# Nanobody variants against a Bacillales protein-tyrosine-phosphatase

Target, a protein-tyrosine-phosphatase from Bacillales: MKKVVFICLGNICRSPMAEAIFRDLVKQQNLEAAFTIDSAGTAGWHEGERPHKGTLAKLREHDISTEGMYSRPLTKEDSERFDYFICMDESNVENTRRILGGDKEVLRLLDLTTHTVKEVPDPYYTGDFEETYQLCLEGCTKLLEKLC

Starting nanobody, numbered sequentially along the chain: EVQLVESGGGLVQPGGSLRLSCAASGVDVSNSLMGWFRQAPGKGREFVATHVGSSRRDRTNYADSVKGRFTISRDNAGNSVYLQMNSLRAEDTAVYYCLFTSPDDEYGEEEYKYWGQGTQVTVSS

Modelled complex:
Amino acid sequence: MKKVVFICLGNICRSPMAEAIFRDLVKQQNLEAAFTIDSAGTAGWHEGERPHKGTLAKLREHDISTEGMYSRPLTKEDSERFDYFICMDESNVENTRRILGGDKEVLRLLDLTTHTVKEVPDPYYTGDFEETYQLCLEGCTKLLEKLC
Amino acid sequence: EVQLVESGGGLVQPGGSLRLSCAASGVDVSNSLMGWFRQAPGKGREFVATHVGSSRRDRTNYADSVKGRFTISRDNAGNSVYLQMNSLRAEDTAVYYCLFTSPDDEYGEEEYKYWGQGTQVTVSS
Repeated sequence: MKKVVFICLGNICRSPMAEAIFRDLVKQQNLEAAFTIDSAGTAGWHEGERPHKGTLAKLREHDISTEGMYSRPLTKEDSERFDYFICMDESNVENTRRILGGDKEVLRLLDLTTHTVKEVPDPYYTGDFEETYQLCLEGCTKLLEKLC
Repeated sequence: EVQLVESGGGLVQPGGSLRLSCAASGVDVSNSLMGWFRQAPGKGREFVATHVGSSRRDRTNYADSVKGRFTISRDNAGNSVYLQMNSLRAEDTAVYYCLFTSPDDEYGEEEYKYWGQGTQVTVSS
């Protein structure tokens, strides 16, 4: 069983995109039983909200399910529930380590790729959900390869 | 029309217990987030507990201030959510609001979240 959580600041744009894409990739390979997949935010501003409408629309364009996805904060209890903490940018990494306090593996998603730019830009501010989708797809593809 | 009706509030002494209920109508709450927020006088609405129940996920979250004392539960057949509140403290005094967040996102962000009218909980000697 591989236990993976995707992390960004608000858990409405980037980490839900990555969660949904990764879950879909796992499903395509019939590996659902081997994975636990979730996402969370380093801030709790959006607790109880659905992903941002831009993220939802982009995922719908690609026929990717968002069932059961609601924003939540990352908590220290997540260190007992997950093994892999996959962040979108360096600020997420720093805050995740602070919240967890342990020696769990914390990675940036794009570090798994050959891109020279290693952070996923926040489409909340850029407006570019296609860029977010493409970067998350590439990163999640590499993540699945790493975990299999 | 979506309606959420809270009940079970009241006056209780410190250390006491209350059970809040929230009944939903006009919507099927299955596969959705339901939860409880509270608002003390002069403060913003704060998170208390949420539950997501779907075929893919069964997730419960609690605010740190209530962990170990409060328990959220759900009865999908009765279209309801509950909050069992034990070991109540003066700090728990607030109006408690039920939340339903629709899995349907065809509306604006504000239109997918639904709140009840609230039930008063007062913890006092």

All structures here are computer models, and the effects on binding are predicted from their interfaces rather than measured.

## Gly53Arg + Glu109Tyr

Gly53 in CDR2 has no stable target contact, while Glu109 in CDR3 sits near the like-charged target Glu49. Predicted binding is improved, and this variant becomes the parent sequence. Tyr109 rests against target Ala57, and Arg53 finds no lasting partner. Several backbone hydrogen bonds shift elsewhere. Relief of charge repulsion is a plausible cause, though neither substitution is tested alone.

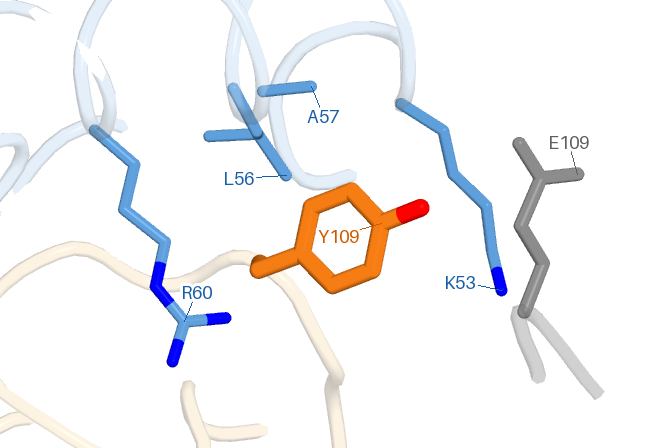
Glu109Tyr near target Lys53, Leu56, Ala57 and Arg60, with the old binder overlaid on the new pose, old side chain gray, new orange and target residues blue. Only one of the repeated predictions is pictured each time, with dashes for its possible hydrogen bonds; the discussion ignores those that don't recur across predictions.

## Asn31Lys + Ser32Thr + Tyr109Phe

In CDR1, Asn31 touches target Glu67 and hydrogen-bonds to Gly68 and Tyr70, and Ser32 grazes that tyrosine. Binder Tyr109 contacts target Ala57. The variant scores far below the parent sequence, with no reliable docking arrangement. Lysine may be too long to reproduce the asparagine's hydrogen bonds, but the other substitutions could contribute.

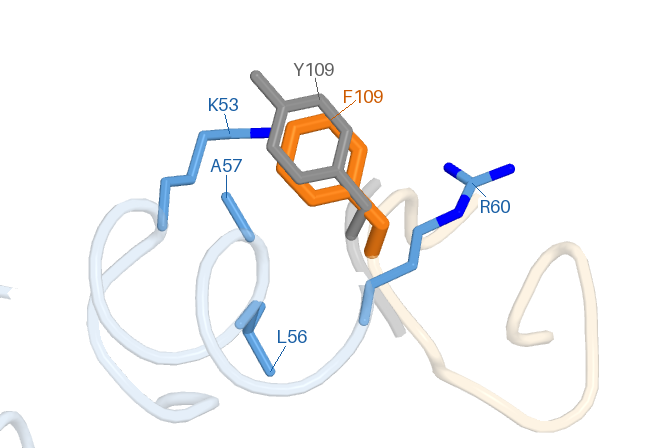
Tyr109Phe beside target Lys53, Leu56, Ala57 and Arg60.

## Asp28Thr + Ser102Gly

Asp28 in CDR1 makes no persistent contact, and Ser102 in CDR3 only brushes target Tyr70. Predicted binding is essentially unchanged, so the parent sequence stays. The new residues are equally peripheral, and losing contacts from binder Pro103 to target Arg50 and binder Tyr107 to target Asp63 appears to cost little.

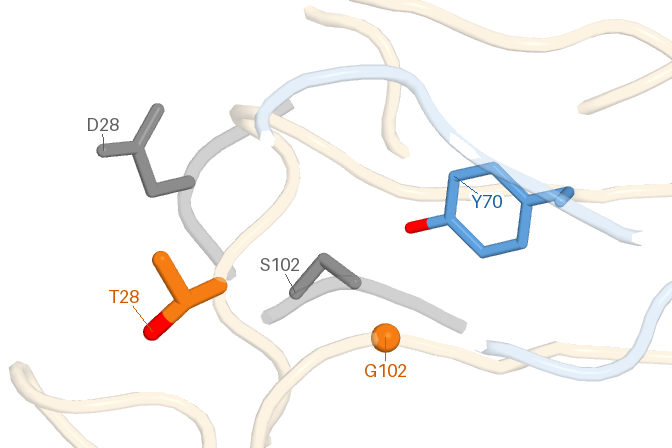
Asp28Thr + Ser102Gly, with target Tyr70.

## Asp28Thr + Thr101Val + Ser102Gly + Pro103Ala

The same peripheral pair is joined by two CDR3 substitutions: Thr101 lies against target Tyr70, and Pro103 against target Arg50. Computed binding goes up, and all four are carried forward. Val101 keeps the tyrosine contact, while Ala103 only skims both target residues. Binder Ser32 and Arg57 gain hydrogen bonds to target Tyr70 and Gly68, respectively.

Since the first pair was neutral by itself, the gain probably involves Val101 or Ala103. Valine replaces threonine's hydroxyl with a methyl group, which may suit the neighboring aromatic ring.

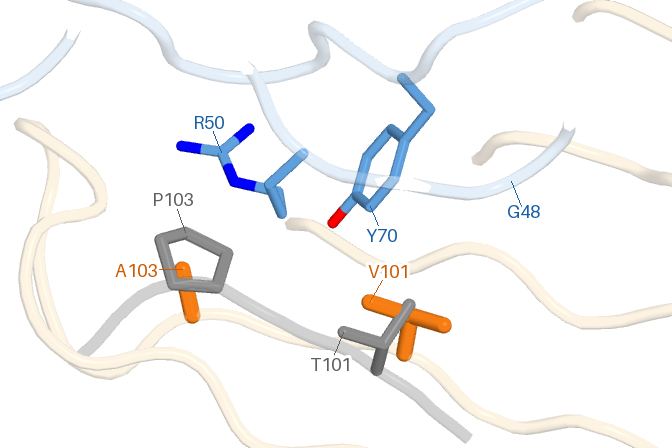
Thr101Val + Pro103Ala near target Gly48, Arg50 and Tyr70.

## Arg57Tyr + Val101Thr

Arg57 in CDR2 forms salt bridges with target Glu19 and Asp38 and hydrogen bonds to the backbone of Ile37 and Gly68, despite the nearby positive Arg23. Binder Val101 contacts target Tyr70. Predicted binding is reduced, and the parent sequence is kept. Tyr57 makes only glancing contacts. Thr101 still meets target Tyr70, but binder Ser32 loses its bond to that residue. Leaving two carboxylates without their positive partner is the likeliest cost, although the return to threonine may add to it.

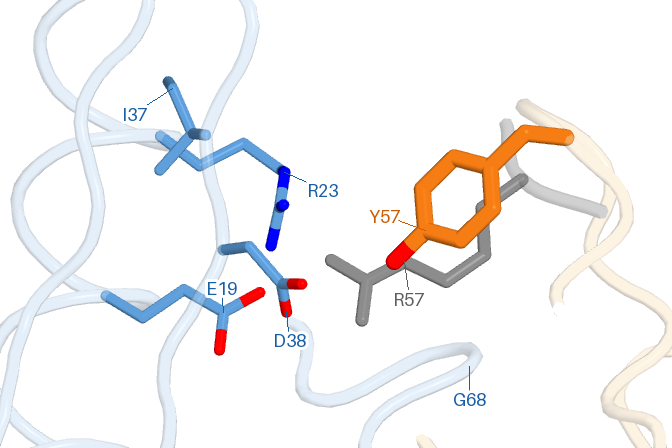
Arg57Tyr among target Glu19, Arg23, Ile37, Asp38 and Gly68.

## Asn31Trp + Ser54Phe

Asn31 hydrogen-bonds to target Gly68 and Tyr70, and Ser54 in CDR2 lightly touches target Glu67 and Gly68. Computed binding falls sharply, and the variant is dropped. The model cannot place it with confidence. Two large rings probably crowd a loop that small polar residues can approach closely.

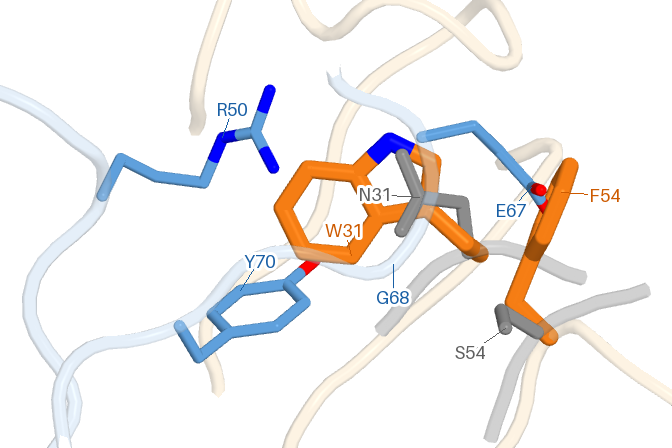
Asn31Trp + Ser54Phe overlaid on the parent's pose, near target Glu67, Gly68 and Tyr70.

## Leu33Ile + Gly102His + Tyr109Arg

Leu33 in CDR1 sits against target Gly48 and Tyr70, binder Gly102 grazes the same tyrosine, and binder Tyr109 now lies along target Leu56, Ala57 and Arg60. This combination scores far below the parent sequence and is set aside, its placement uncertain. Arg109 could repel target Arg60, while isoleucine's branching or histidine's bulk could disturb the fit around target Tyr70.

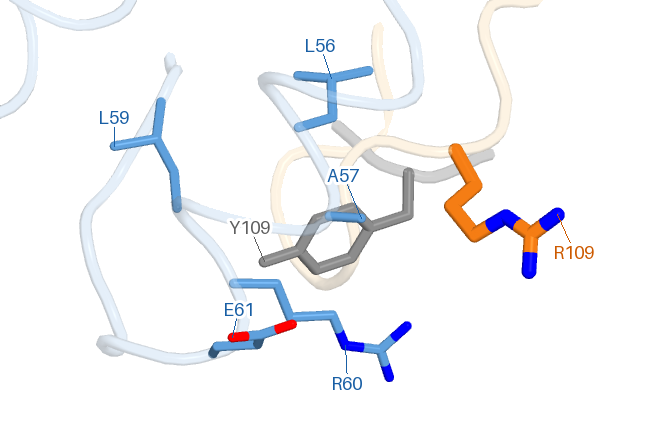
Tyr109Arg overlaid on the parent's pose, near target Leu56, Ala57, Arg60 and Glu61.

## Ser30Ala + Arg57Pro + Arg59Ser + Gly108His

Arg57 pairs with target Glu19 and Asp38. Arg59, also in CDR2, pairs with target Asp38, bonds to the Tyr70 backbone and lies against Arg72. Binder Ser30 just reaches target Glu67, and binder Gly108 brushes target Arg50, Leu56 and Thr66. Predicted binding is greatly reduced, leaving the parent sequence in place. No dependable complex emerges. Removing both arginines from the acidic patch seems the main problem, and proline may also distort CDR2.

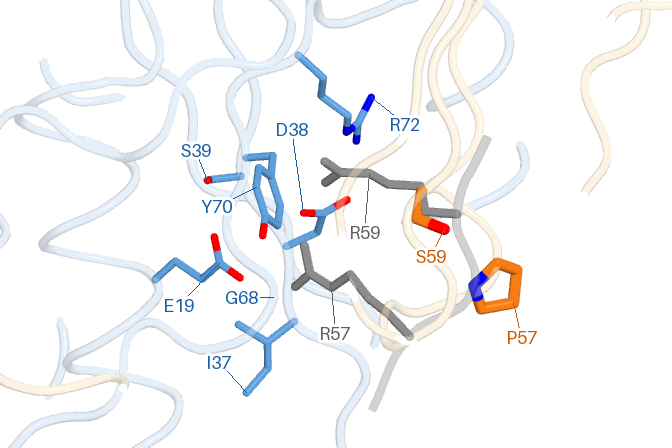
Arg57Pro + Arg59Ser overlaid on the parent's pose, near target Glu19, Asp38, Tyr70 and Arg72.

## Asn31Arg + Arg59Lys

Asn31 bonds to target Gly68 and Tyr70, while binder Arg59 engages target Asp38, Tyr70 and Arg72. Computed binding goes down steeply, and neither substitution is kept. With the docking uncertain, the cause is too. Lysine preserves charge but lacks arginine's broad hydrogen-bonding group, and position 31 again receives a much larger residue.

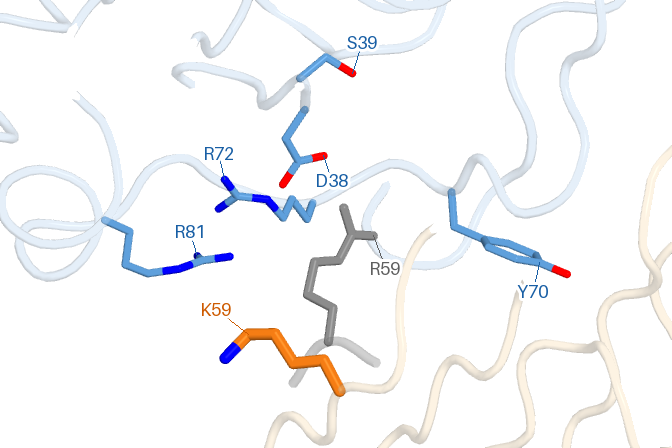
Arg59Lys near target Asp38, Ser39, Tyr70 and Arg72.

## Ser55Arg + Arg56Leu

Both CDR2 residues hydrogen-bond to target Glu67. Arg56 also forms a salt bridge with it, but presses against the positive target Arg23. The variant scores above the parent sequence and replaces it. Arg55 takes over the salt bridge and retains the backbone hydrogen bond, while Leu56 lightly touches both target residues. Moving the charge along by one position appears to keep the attraction while easing the repulsion.

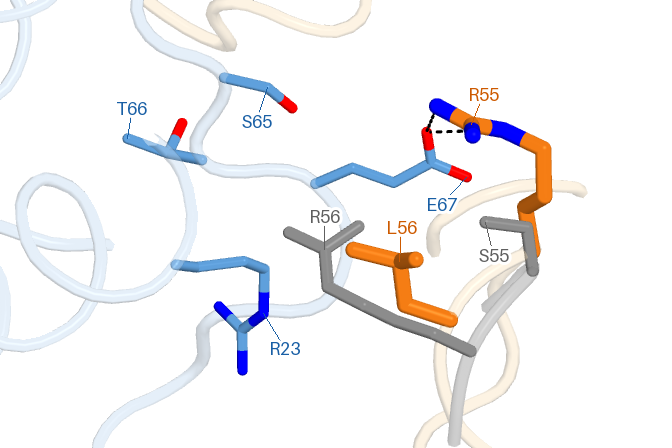
Ser55Arg + Arg56Leu near target Arg23, Thr66 and Glu67.

## Leu56Arg + Val101Thr

Leu56 skims target Arg23 and Glu67, and binder Val101 rests on target Tyr70. Predicted binding is much reduced, so the parent sequence stands. Arg56 regains its salt bridge to target Glu67, along with its closeness to Arg23. Thr101 keeps the tyrosine contact, but binder Ser54, Arg59 and Tyr109 each lose an interaction. With Arg55 already serving the glutamate, another arginine may mostly add repulsion; the share due to Thr101 is unresolved.

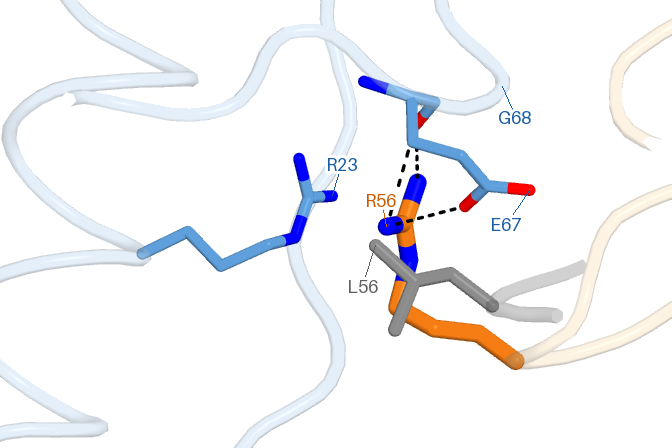
Leu56Arg beside target Arg23, Glu67 and Gly68.

## Leu56Arg + Arg57Ser

Leu56 has only those light contacts, whereas binder Arg57 bridges target Glu19 and Asp38 and bonds to the Ile37 backbone. The result scores far below the parent sequence and is not retained. Arg56 again meets target Glu67 and Arg23, and Ser57 has no lasting contact. Binder Tyr109 loses target Lys53, while binder Val101 gains a backbone bond to target Tyr70. The net charge is the same, suggesting that an arginine's position matters: at 56 it does not replace the salt bridges made from 57.

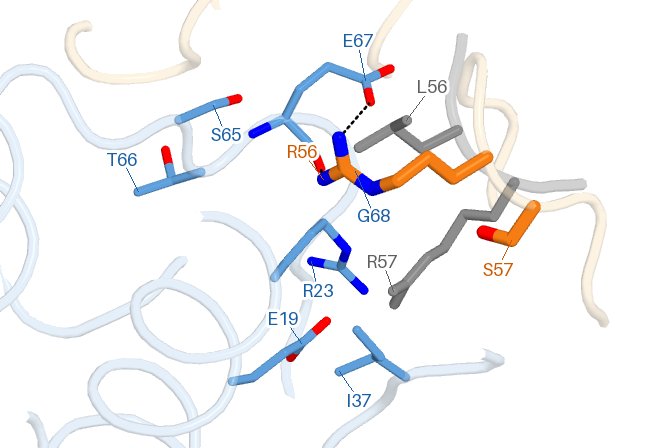
Leu56Arg + Arg57Ser near target Glu19, Arg23, Ile37 and Glu67.

## Asn31Asp + Tyr109Gly + Glu110Lys

Asn31 bonds to target Gly68 and Tyr70. In CDR3, Tyr109 lies across target Lys53, Leu56, Ala57 and Arg60, and Glu110 grazes the same lysine. Predicted binding is improved, making this the new parent sequence. Asp31, nearly the same shape as asparagine, keeps the hydrogen bonds and also nestles against target Tyr70. Gly109 scarcely reaches target Arg60, Lys110 has no stable partner, and binder Glu106 rearranges its backbone bonds along target Ser65 to Glu67.

The contacts do not fully explain a gain that comes with losing so much packing. Glycine may let CDR3 settle differently, but no substitution is isolated.

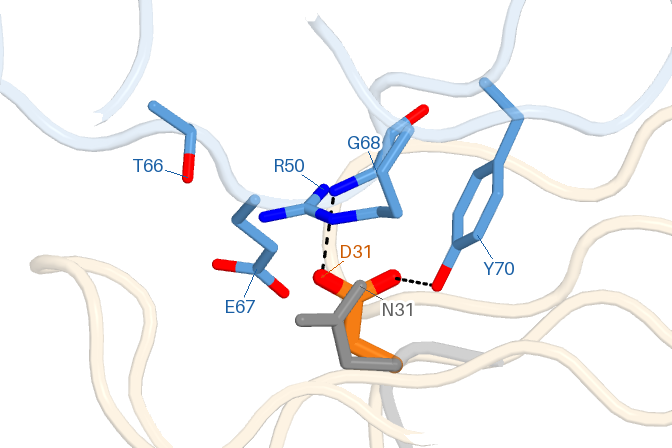
Asn31Asp near target Glu67, Gly68 and Tyr70.

## Gly102Glu + Glu106Asp + Glu111Asp + Lys113Pro

Within CDR3, Glu106 hydrogen-bonds to target Ser65 and Thr66, and Glu111 forms a salt bridge with target Arg50. Binder Gly102 and Lys113 brush target Tyr70 and Glu49, respectively. Computed binding goes down markedly, and the parent sequence remains. Asp106 only grazes target Arg60, Glu102 stays marginal, and Asp111 and Pro113 have no steady partners. Binder Asp31, Arg57 and Tyr107 also lose interactions. The aspartates may be too short to serve as the glutamates did, or the other substitutions may reshape the loop.

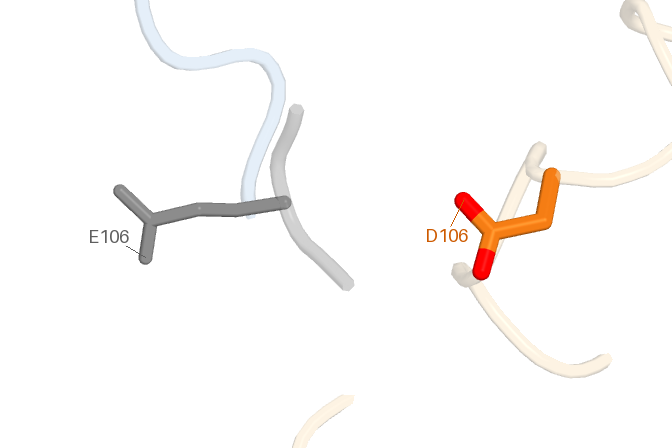
Glu106Asp, with the old binder overlaid on the new pose and no target residue close enough to draw.

## Ser54Asn + Arg55His

Ser54 lies against target Glu67, which binder Arg55 holds through a salt bridge and a backbone hydrogen bond. Predicted binding is strongly reduced, with no trustworthy docking, and the variant is discarded. Histidine is shorter and mostly uncharged, so it probably cannot sustain the bridge. Earlier parents docked with serine at 55, however, so crowding by Asn54 may also matter.

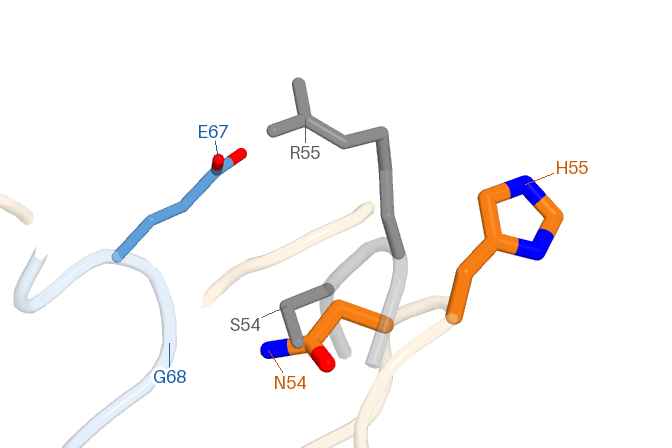
Ser54Asn + Arg55His beside target Glu67 and Gly68.

## Glu106Leu + Tyr107Gly

Glu106 bonds to target Ser65 and Thr66, despite sitting near the acidic Glu67. Binder Tyr107 covers target Asp63, Ile64 and Ser65, and its backbone bonds to Arg60. The pair scores far below the parent sequence, which is retained. The model finds no convincing complex, plausibly because CDR3 loses a polar side chain and a broad packing surface together.

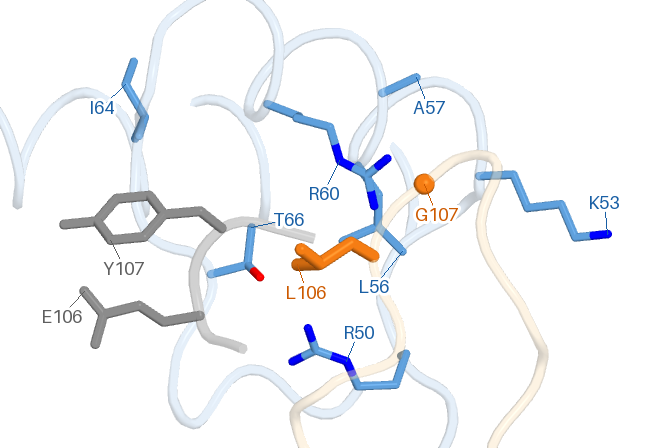
Glu106Leu + Tyr107Gly overlaid on the parent's pose, near target Arg60, Ile64 and Thr66.

## Ser32Asp + Leu33Ile

The Ser32 backbone hydrogen-bonds to target Tyr70, and binder Leu33 fits against target Gly48 and Tyr70. Computed binding drops a long way, and the parent sequence is kept. The complex is again poorly defined. Added charge at 32 or branching near the backbone at 33 could upset the fit; both variants containing Ile33 fare badly, but neither isolates it.

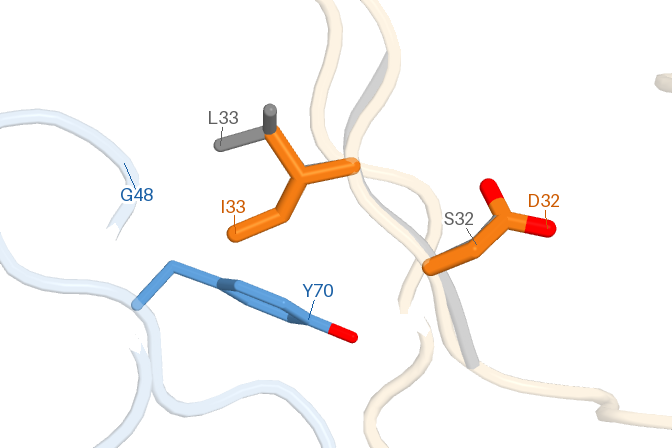
Ser32Asp + Leu33Ile overlaid on the parent's pose, beside target Gly48 and Tyr70.

## The final design and what the predictions favor

The best design is the parent sequence produced by Asn31Asp + Tyr109Gly + Glu110Lys. It scores far above the starting nanobody, and its interface is modelled with confidence.

Final sequence: EVQLVESGGGLVQPGGSLRLSCAASGVTVSDSLMGWFRQAPGKGREFVATHVRSRLRDRTNYADSVKGRFTISRDNAGNSVYLQMNSLRAEDTAVYYCLFVGADDEYGGKEYKYWGQGTQVTVSS

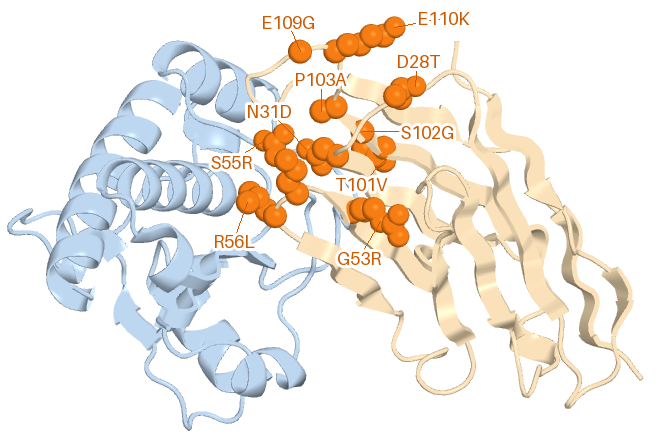
The final complex, with the target pale blue, the binder pale orange and side chains that differ from the start shown as orange spheres.

The predictions favor a close fit around target Glu67, Gly68 and Tyr70. That means a compact hydrogen-bonding residue at binder position 31 (Asp or Asn), small serines at 32 and 54, and nonpolar Leu33, Val52 and Val101 against the tyrosine.

They also favor precisely placed charges. Binder Arg57 pairs with target Glu19 and Asp38, binder Arg55 with target Glu67, and binder Glu111 with target Arg50. Neutral Leu56 suits the spot beside target Arg23. Binder Arg59 still bonds to the target Tyr70 backbone, though its Asp38 salt bridge is absent from the final model.

In CDR3, Glu106 and Tyr107 hold the target stretch from Arg60 to Glu67, while position 109 needs no large side chain. Binder Phe47 and Thr50 meet target Glu47, and framework Lys67 pairs with target Glu77; these positions remain untested.

The changes to avoid are long or bulky residues at 31, enlarging 54, losing Arg57, restoring Arg56 beside Arg55, and shortening or replacing Glu106 and Glu111. Each was tried only alongside other substitutions, so these are inferences from combinations.